# Minibinder variants against a bacterial Arc-like DNA binding domain-containing protein

The target is a bacterial Arc-like DNA binding domain-containing protein, or possibly one domain of it. Its site is mostly helical, with aromatic and aliphatic side chains flanked by charged ones.

Target sequence: MENSNTLMNRVTIRVPFSILEIIDRILSHRLGDGEANATRSSIALELLKLGARIEKKKLDNIETGGNPFDNRLEEQLSFIANSIIRTSLQVERFSSVFFELNKVSPDLFNRIVGEVKLSEKEKMLLKRLFIDTD

Starting binder, 71 residues: DLEEIFITYLRFPKNLYDPDPEVKEKTHKDLKKAKKALEKSPNFHSEQYQIVLEVLEFAIETIEEAMKILN

Backbone model:
């Protein structure tokens, strides 16, 4: 006798009333927005797909050591940290080339100070090294 | 000349983290304009100008990435 394995892509669940209430609120909102084809079943399937994506991300993050929300924050912090370091190095490269090729006029010095927000010590050092005294 | 390119570049590190996405977009446009200005220079093929090109390309790539990750 064949067993119920013929229902290979079907899972039958009992939906708690608290979840049904949420599904019905979503359904009412979508019908009001003009989604005439929305049903309890289509909303439930969307929620299952969303939950599955979240849980899949959690499983993938276990292998990488994070969760979905912390992973975005970690990505942003990692980008910021790496960018600070790499940008500092590139500023040094450009500055070395620029000051090798160019004299720093008083007007250029004022523009640099306006962009970079140098401390008073740094302004004095730059002024001594590259511009005649004021 | 390199003066305008350098001033444009100096805005990049502070603008990279600005919460206003329009600041990053403007900085991106300005860096691309600076790259085009560099490429028109008679000294473009010099070793020094090629270093500046690498620096500008890094900045353009970094601001593009920032617009994806931070915006």

The binder's first helix lies against target F94, F98 and I112, near the charged R111 and E115. Its third helix runs from target L101 past F94 to F79. All structures here are computer models, and every effect on binding is predicted from them rather than measured. Each design mutates the working design, meaning the best binder so far, and is compared with it.

Design 1. F6Y+E39K changes F6, which sits among target F94, S95, F98, F99 and I112, and E39, a second-helix residue with no lasting target contact. The result is a predicted gain, and both mutations are kept. Y6 retains most of the ring's packing and adds a hydrogen bond to target S95, while K39 stays off the interface. The new hydroxyl is the likelier cause, though it is not tested alone.

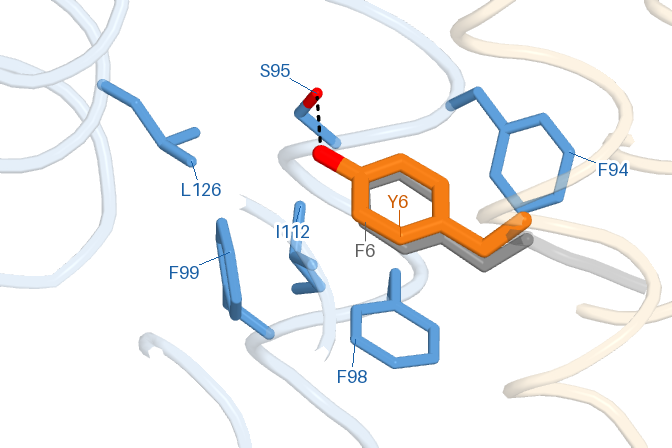
F6Y beside target F94, S95, F98 and I112, with the old side chain gray, the new one orange and target residues blue. Here and below, any dashes link polar atoms that lie close in one sampled model; the text counts only contacts that most of the models share.

Design 2. Y6K+V55S replaces the tyrosine bonded to target S95 and a third-helix valine resting on target R93 and F94. The pair is predicted to be very harmful. No reliable bound arrangement emerges, so the new contacts are unknown. A charge and a small polar group probably make poor partners for the aromatic surface around target F94.

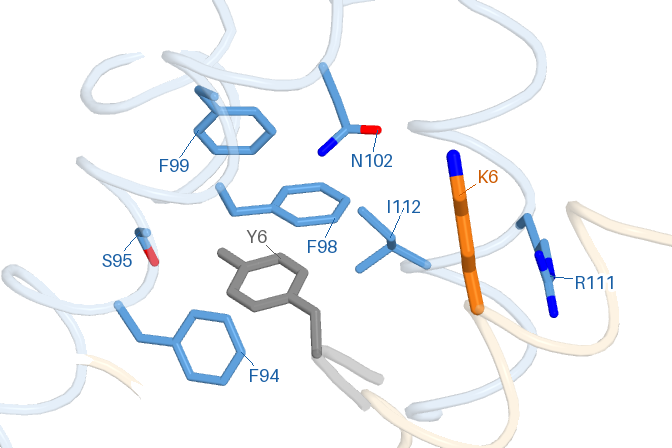
Y6K laid onto the earlier design's pose, near target F94, S95, F98 and I112.

Design 3. In E3I+V55A, the same valine changes along with E3, which lies against target F98 and L108 and forms a salt bridge with target R111. This variant is superior by the score and becomes the working design. I3 keeps both hydrophobic neighbours without the salt bridge, and A55 still meets target F94. Isoleucine may suit that nonpolar patch better than glutamate, but the alanine could also contribute.

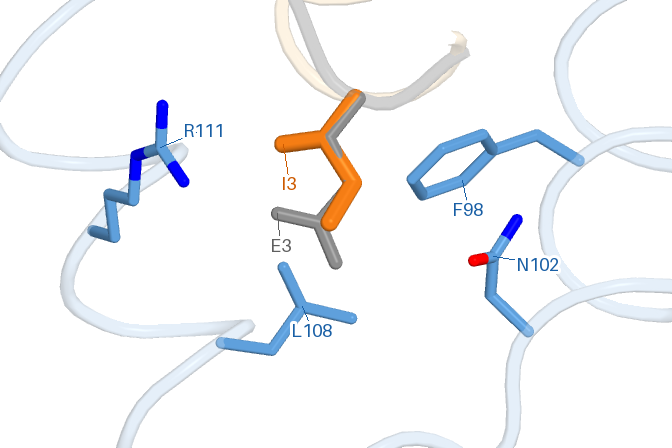
E3I with target F98, L108 and R111.

Design 4. I3L+I7V alters two first-helix isoleucines, I3 on target F98 and L108, and I7 on target I112, E115 and V116. It is predicted to bind worse. L3 extends its contacts to target R111 and I112, whereas the shorter V7 no longer reaches I112. The leucine's wider reach apparently fails to make up for the shortening, or is itself a poorer fit.

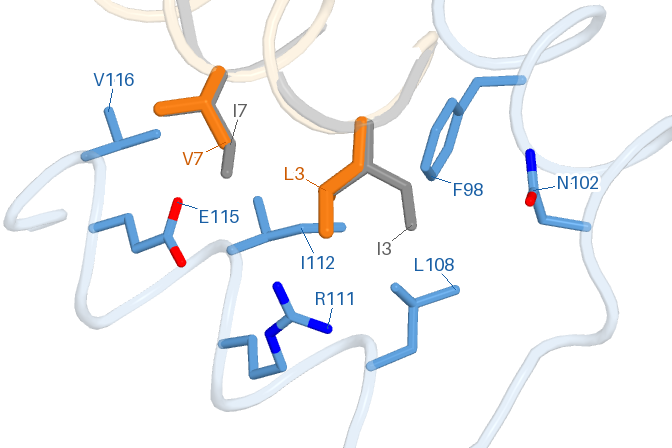
I3L+I7V among target F98, L108, R111, I112, E115 and V116.

Design 5. I51R+L70T replaces I51, lying across target R93 and V97, and L70, which meets target Q76, F79 and I80 from the binder's tail. A large predicted loss follows, and the binder cannot be placed with confidence. Arginine may be repelled by target R93, and threonine offers less hydrophobic surface to F79.

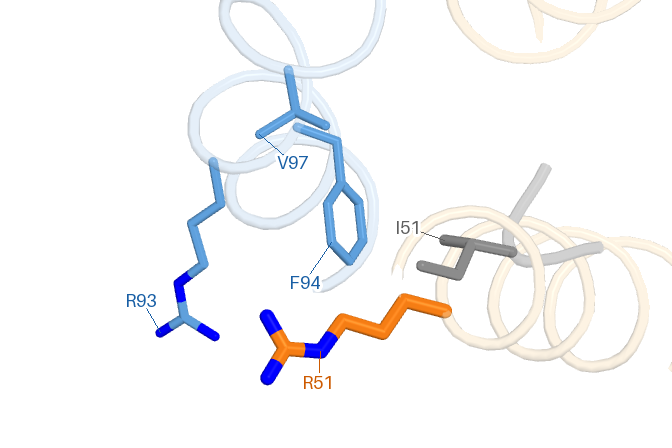
I51R next to target R93, F94 and V97.

Design 6. E65F+I69V acts on the end of the third helix. Both original residues touch target F79, and I69 also rests on target Q76, with backbone hydrogen bonds to R72 and Q76. The variant is inferior by the score. F65 finds no new partner, while V69 loses the bond to target R72 and the packing against Q76. A looser helix end is a plausible cause.

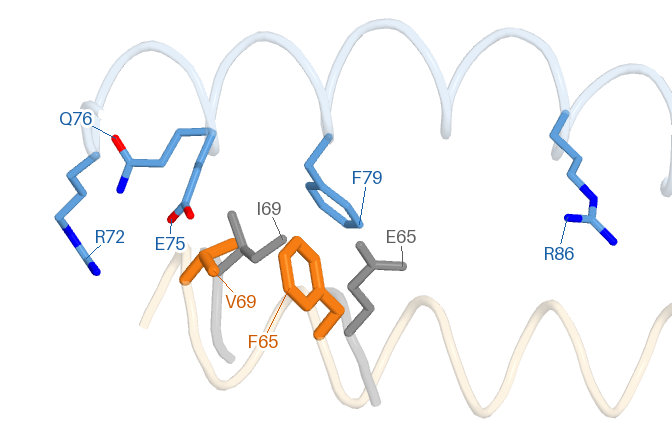
E65F+I69V near target R72, Q76 and F79.

Design 7. K14I+L70G exchanges a first-helix lysine paired with target E122 and the leucine on target Q76, F79 and I80. This design is predicted to bind far worse. I14 only grazes target V116, L118 and E122, G70 only brushes target R72, and binder I69 loses its backbone bond to target Q76. The missing salt bridge and the lost tail packing probably both matter.

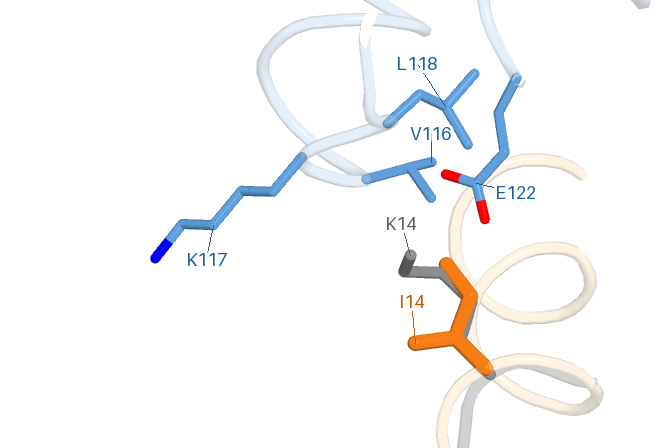
K14I with target V116, L118 and E122.

Design 8. P13A+L70I changes a first-helix proline touching target T87 and, again, the leucine on target Q76, F79 and I80. The pair is predicted to be helpful and is carried forward. A13 has only faint contact with target T87 and V91, and I70 rests on F79 alone. Elsewhere, binder Y9 now reaches target Q90 and binder Y17 reaches target F79. Removing proline may let the helix settle better, since the mutated residues' own contacts do not explain the result.

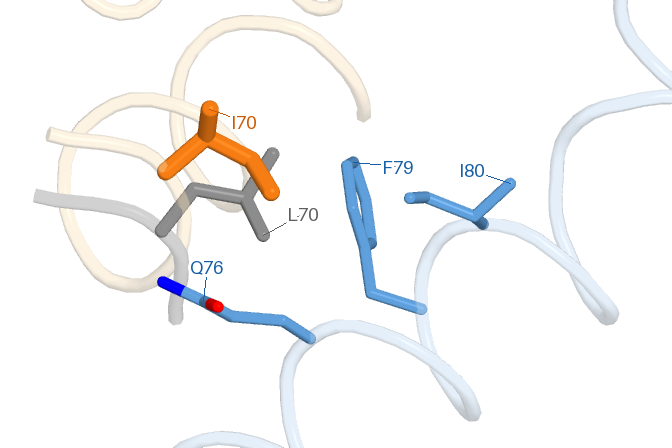
L70I beside target Q76, F79 and I80.

Design 9. R11Y+E54D involves two salt bridges. Binder R11 pairs with target E115, bonds to its backbone and lies on V116, while binder E54 pairs with target R93. The outcome is a large predicted loss. Y11 scarcely reaches target V116, and D54 holds no stable contact. Tyrosine lacks the charge and aspartate seems too short, though the cost of each is unresolved.

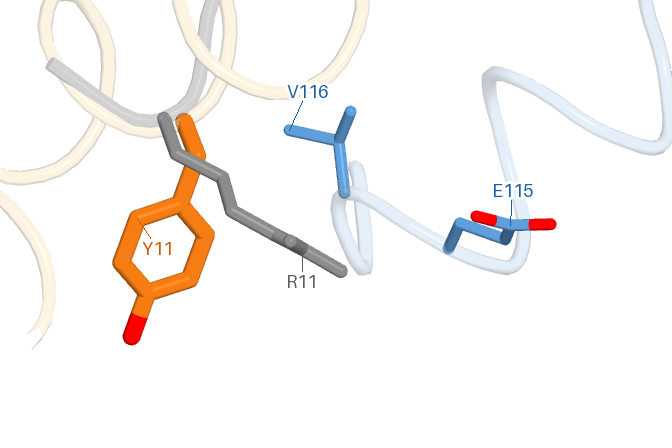
R11Y with target E115 and V116.

Design 10. A13S+K14I replaces A13, in light contact with target T87 and V91, and K14, which lies on target V116 and pairs with E122. By the score, it is far inferior. S13 sits much as alanine does, but I14 makes only glancing contacts. A second large drop with K14I points to the salt bridge, although serine may also weaken the helix.

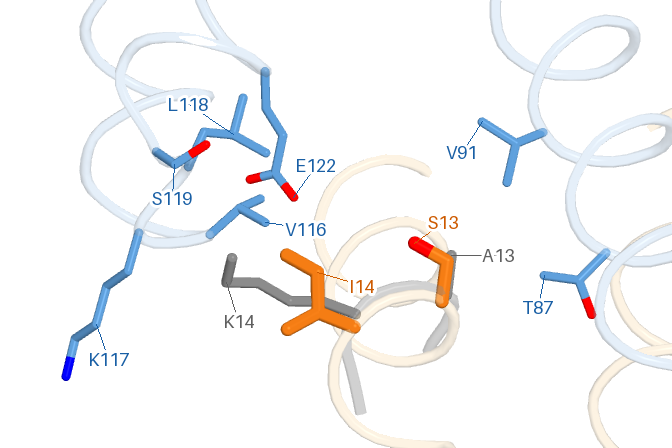
A13S+K14I near target T87, V91, V116 and E122.

Design 11. L16F+I51V enlarges L16, which touches target T87, and trims I51, on target R93 and V97. The combination is predicted to be harmful. V51 keeps both partners, but F16 shifts to target F79 and S83. Binder Y17 loses its contacts with those same residues, and binder F12 leaves target T87. The new ring may be crowding its neighbours.

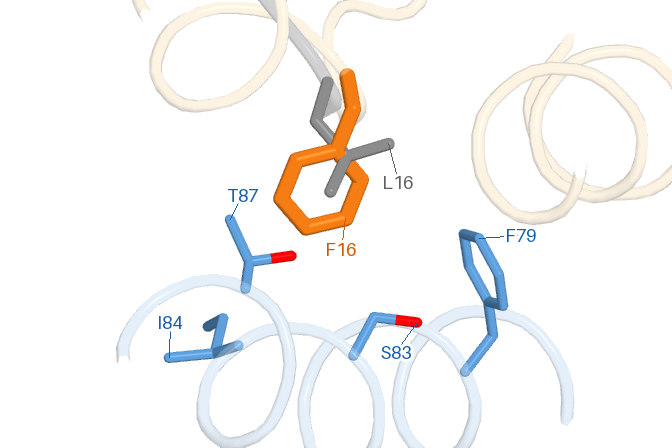
L16F among target F79, S83, I84 and T87.

Design 12. I7F+F58N changes I7, on target I112, E115 and V116, and the third-helix F58, which covers target R86, T87 and Q90. It is predicted to bind much worse, and modelling yields no dependable complex. A ring may be too bulky at position 7, and asparagine is unlikely to replace the broad surface of F58.

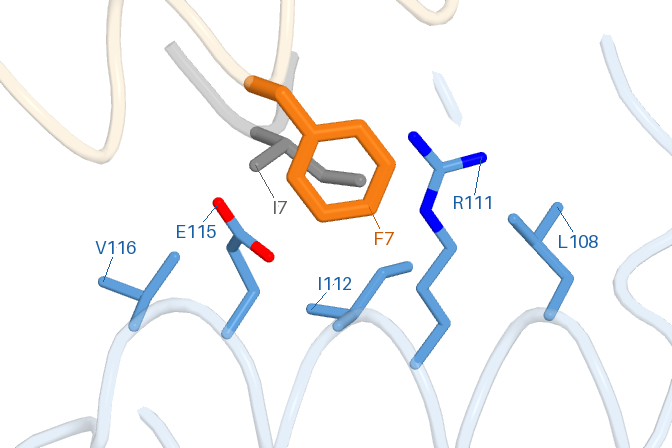
I7F beside target I112, E115 and V116.

Design 13. Y6F+I70L restores two starting residues, replacing the tyrosine bonded to target S95 and the isoleucine on target F79. This brings a predicted loss. F6 keeps the same packing partners but lacks the hydrogen bond. L70 regains target Q76 and I80, while binder Y17 leaves target F79. Together with design 1, this suggests that the Y6 hydroxyl is useful.

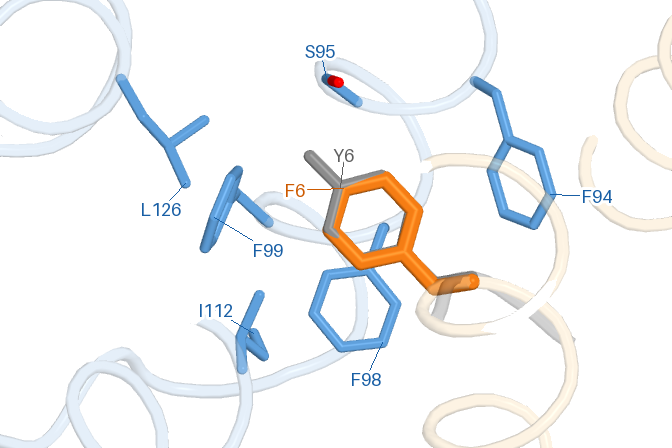
Y6F with target F94, S95, F98, F99 and I112.

Design 14. Y17F+Q48N alters the loop residue Y17, which rests on target F79 and I80 and hydrogen bonds to S83 and the I84 backbone. It also shortens binder Q48, on target V97 and L101. The pair is predicted to be strongly harmful. F17 touches target I80 and I84 with neither bond, whereas N48 keeps its partners, so the missing hydroxyl is the likelier cause.

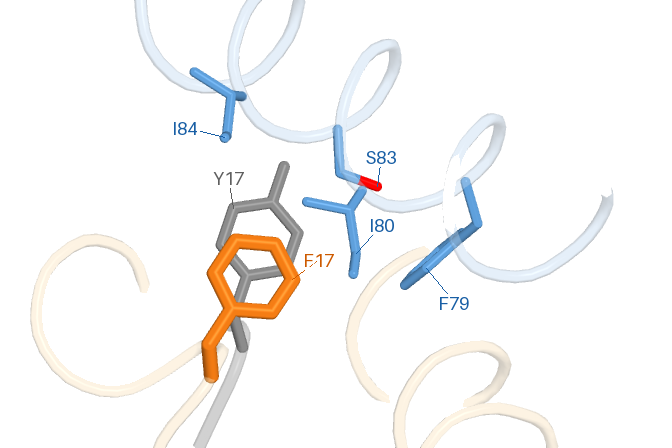
Y17F near target F79, I80, S83 and I84.

Design 15. Y6V+A66K replaces the tyrosine nestled around target S95 and F98 and a third-helix alanine facing target F79. The variant is far inferior by the score, with no trustworthy placement on the target. Valine probably underfills the aromatic pocket, and lysine may be too long and polar for the spot against F79.

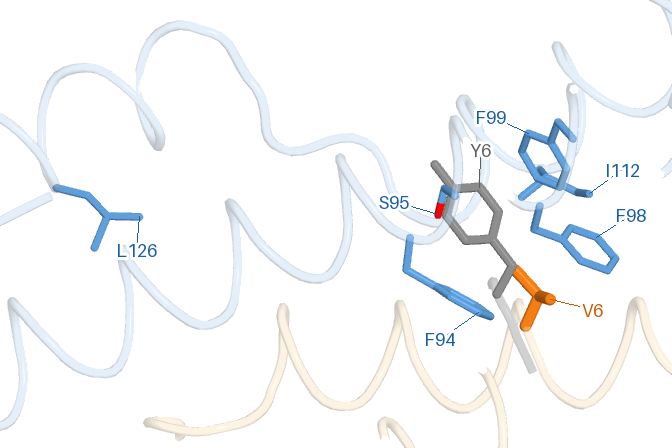
Y6V among target F94, S95, F98, F99 and I112.

Design 16. A55Q+A66D changes two alanines that face target rings, A55 on F94 and A66 on F79. The predicted loss is large, and the binding geometry is too uncertain to assign contacts. Larger, polar side chains would likely crowd these close approaches and be costly to bury.

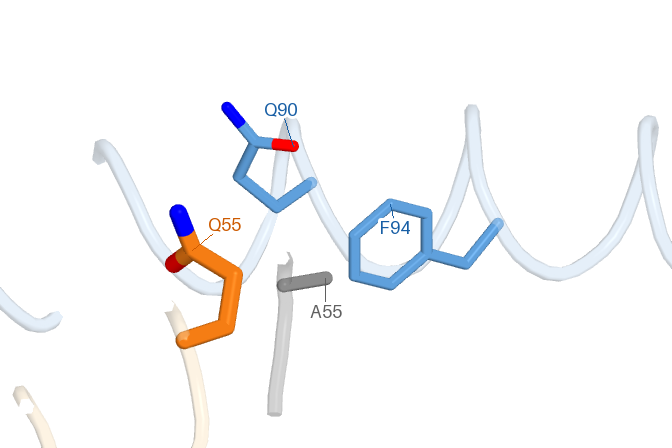
A55Q beside target Q90 and F94.

The best binder overall is design 8, which carries E3I+F6Y+P13A+E39K+V55A+L70I. It is predicted to bind far better than the start, and its interface is modelled with confidence.

Final sequence: DLIEIYITYLRFAKNLYDPDPEVKEKTHKDLKKAKKALKKSPNFHSEQYQIVLEALEFAIETIEEAMKIIN

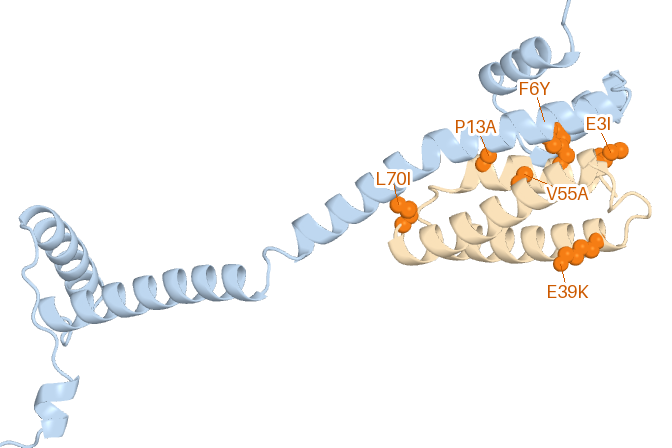
The whole final complex, with the target pale blue, the binder pale orange and side chains that differ from the start as orange spheres.

## What this target wants from a binder

The predictions favor hydrophobic packing around target F94, F98 and F79, supported by well-placed polar contacts. Because the mutations come in pairs, preferences at single positions are inferences.

On the binder's first helix and the following loop, they favor tyrosine at 6 and 17, where the rings pack and hydrogen bonds reach target S95 and S83, respectively. Isoleucine suits position 3, against target F98 and L108, and position 7, against target I112 and V116. Alanine appears preferable to proline or serine at 13.

On the third helix and tail, they favor alanine at 55 and 66 against the target's rings, phenylalanine at 58, and isoleucine at 51, 69 and 70. Long charged side chains complete the interface, with binder R11, K14 and E54 paired to target E115, E122 and R93, respectively.

The predictions disfavor breaking those salt bridges, removing the tyrosine hydroxyls, adding rings at 7 or 16, stripping the side chain at 70, and placing polar or charged residues at 55 and 66 or a positive charge at 6 or 51.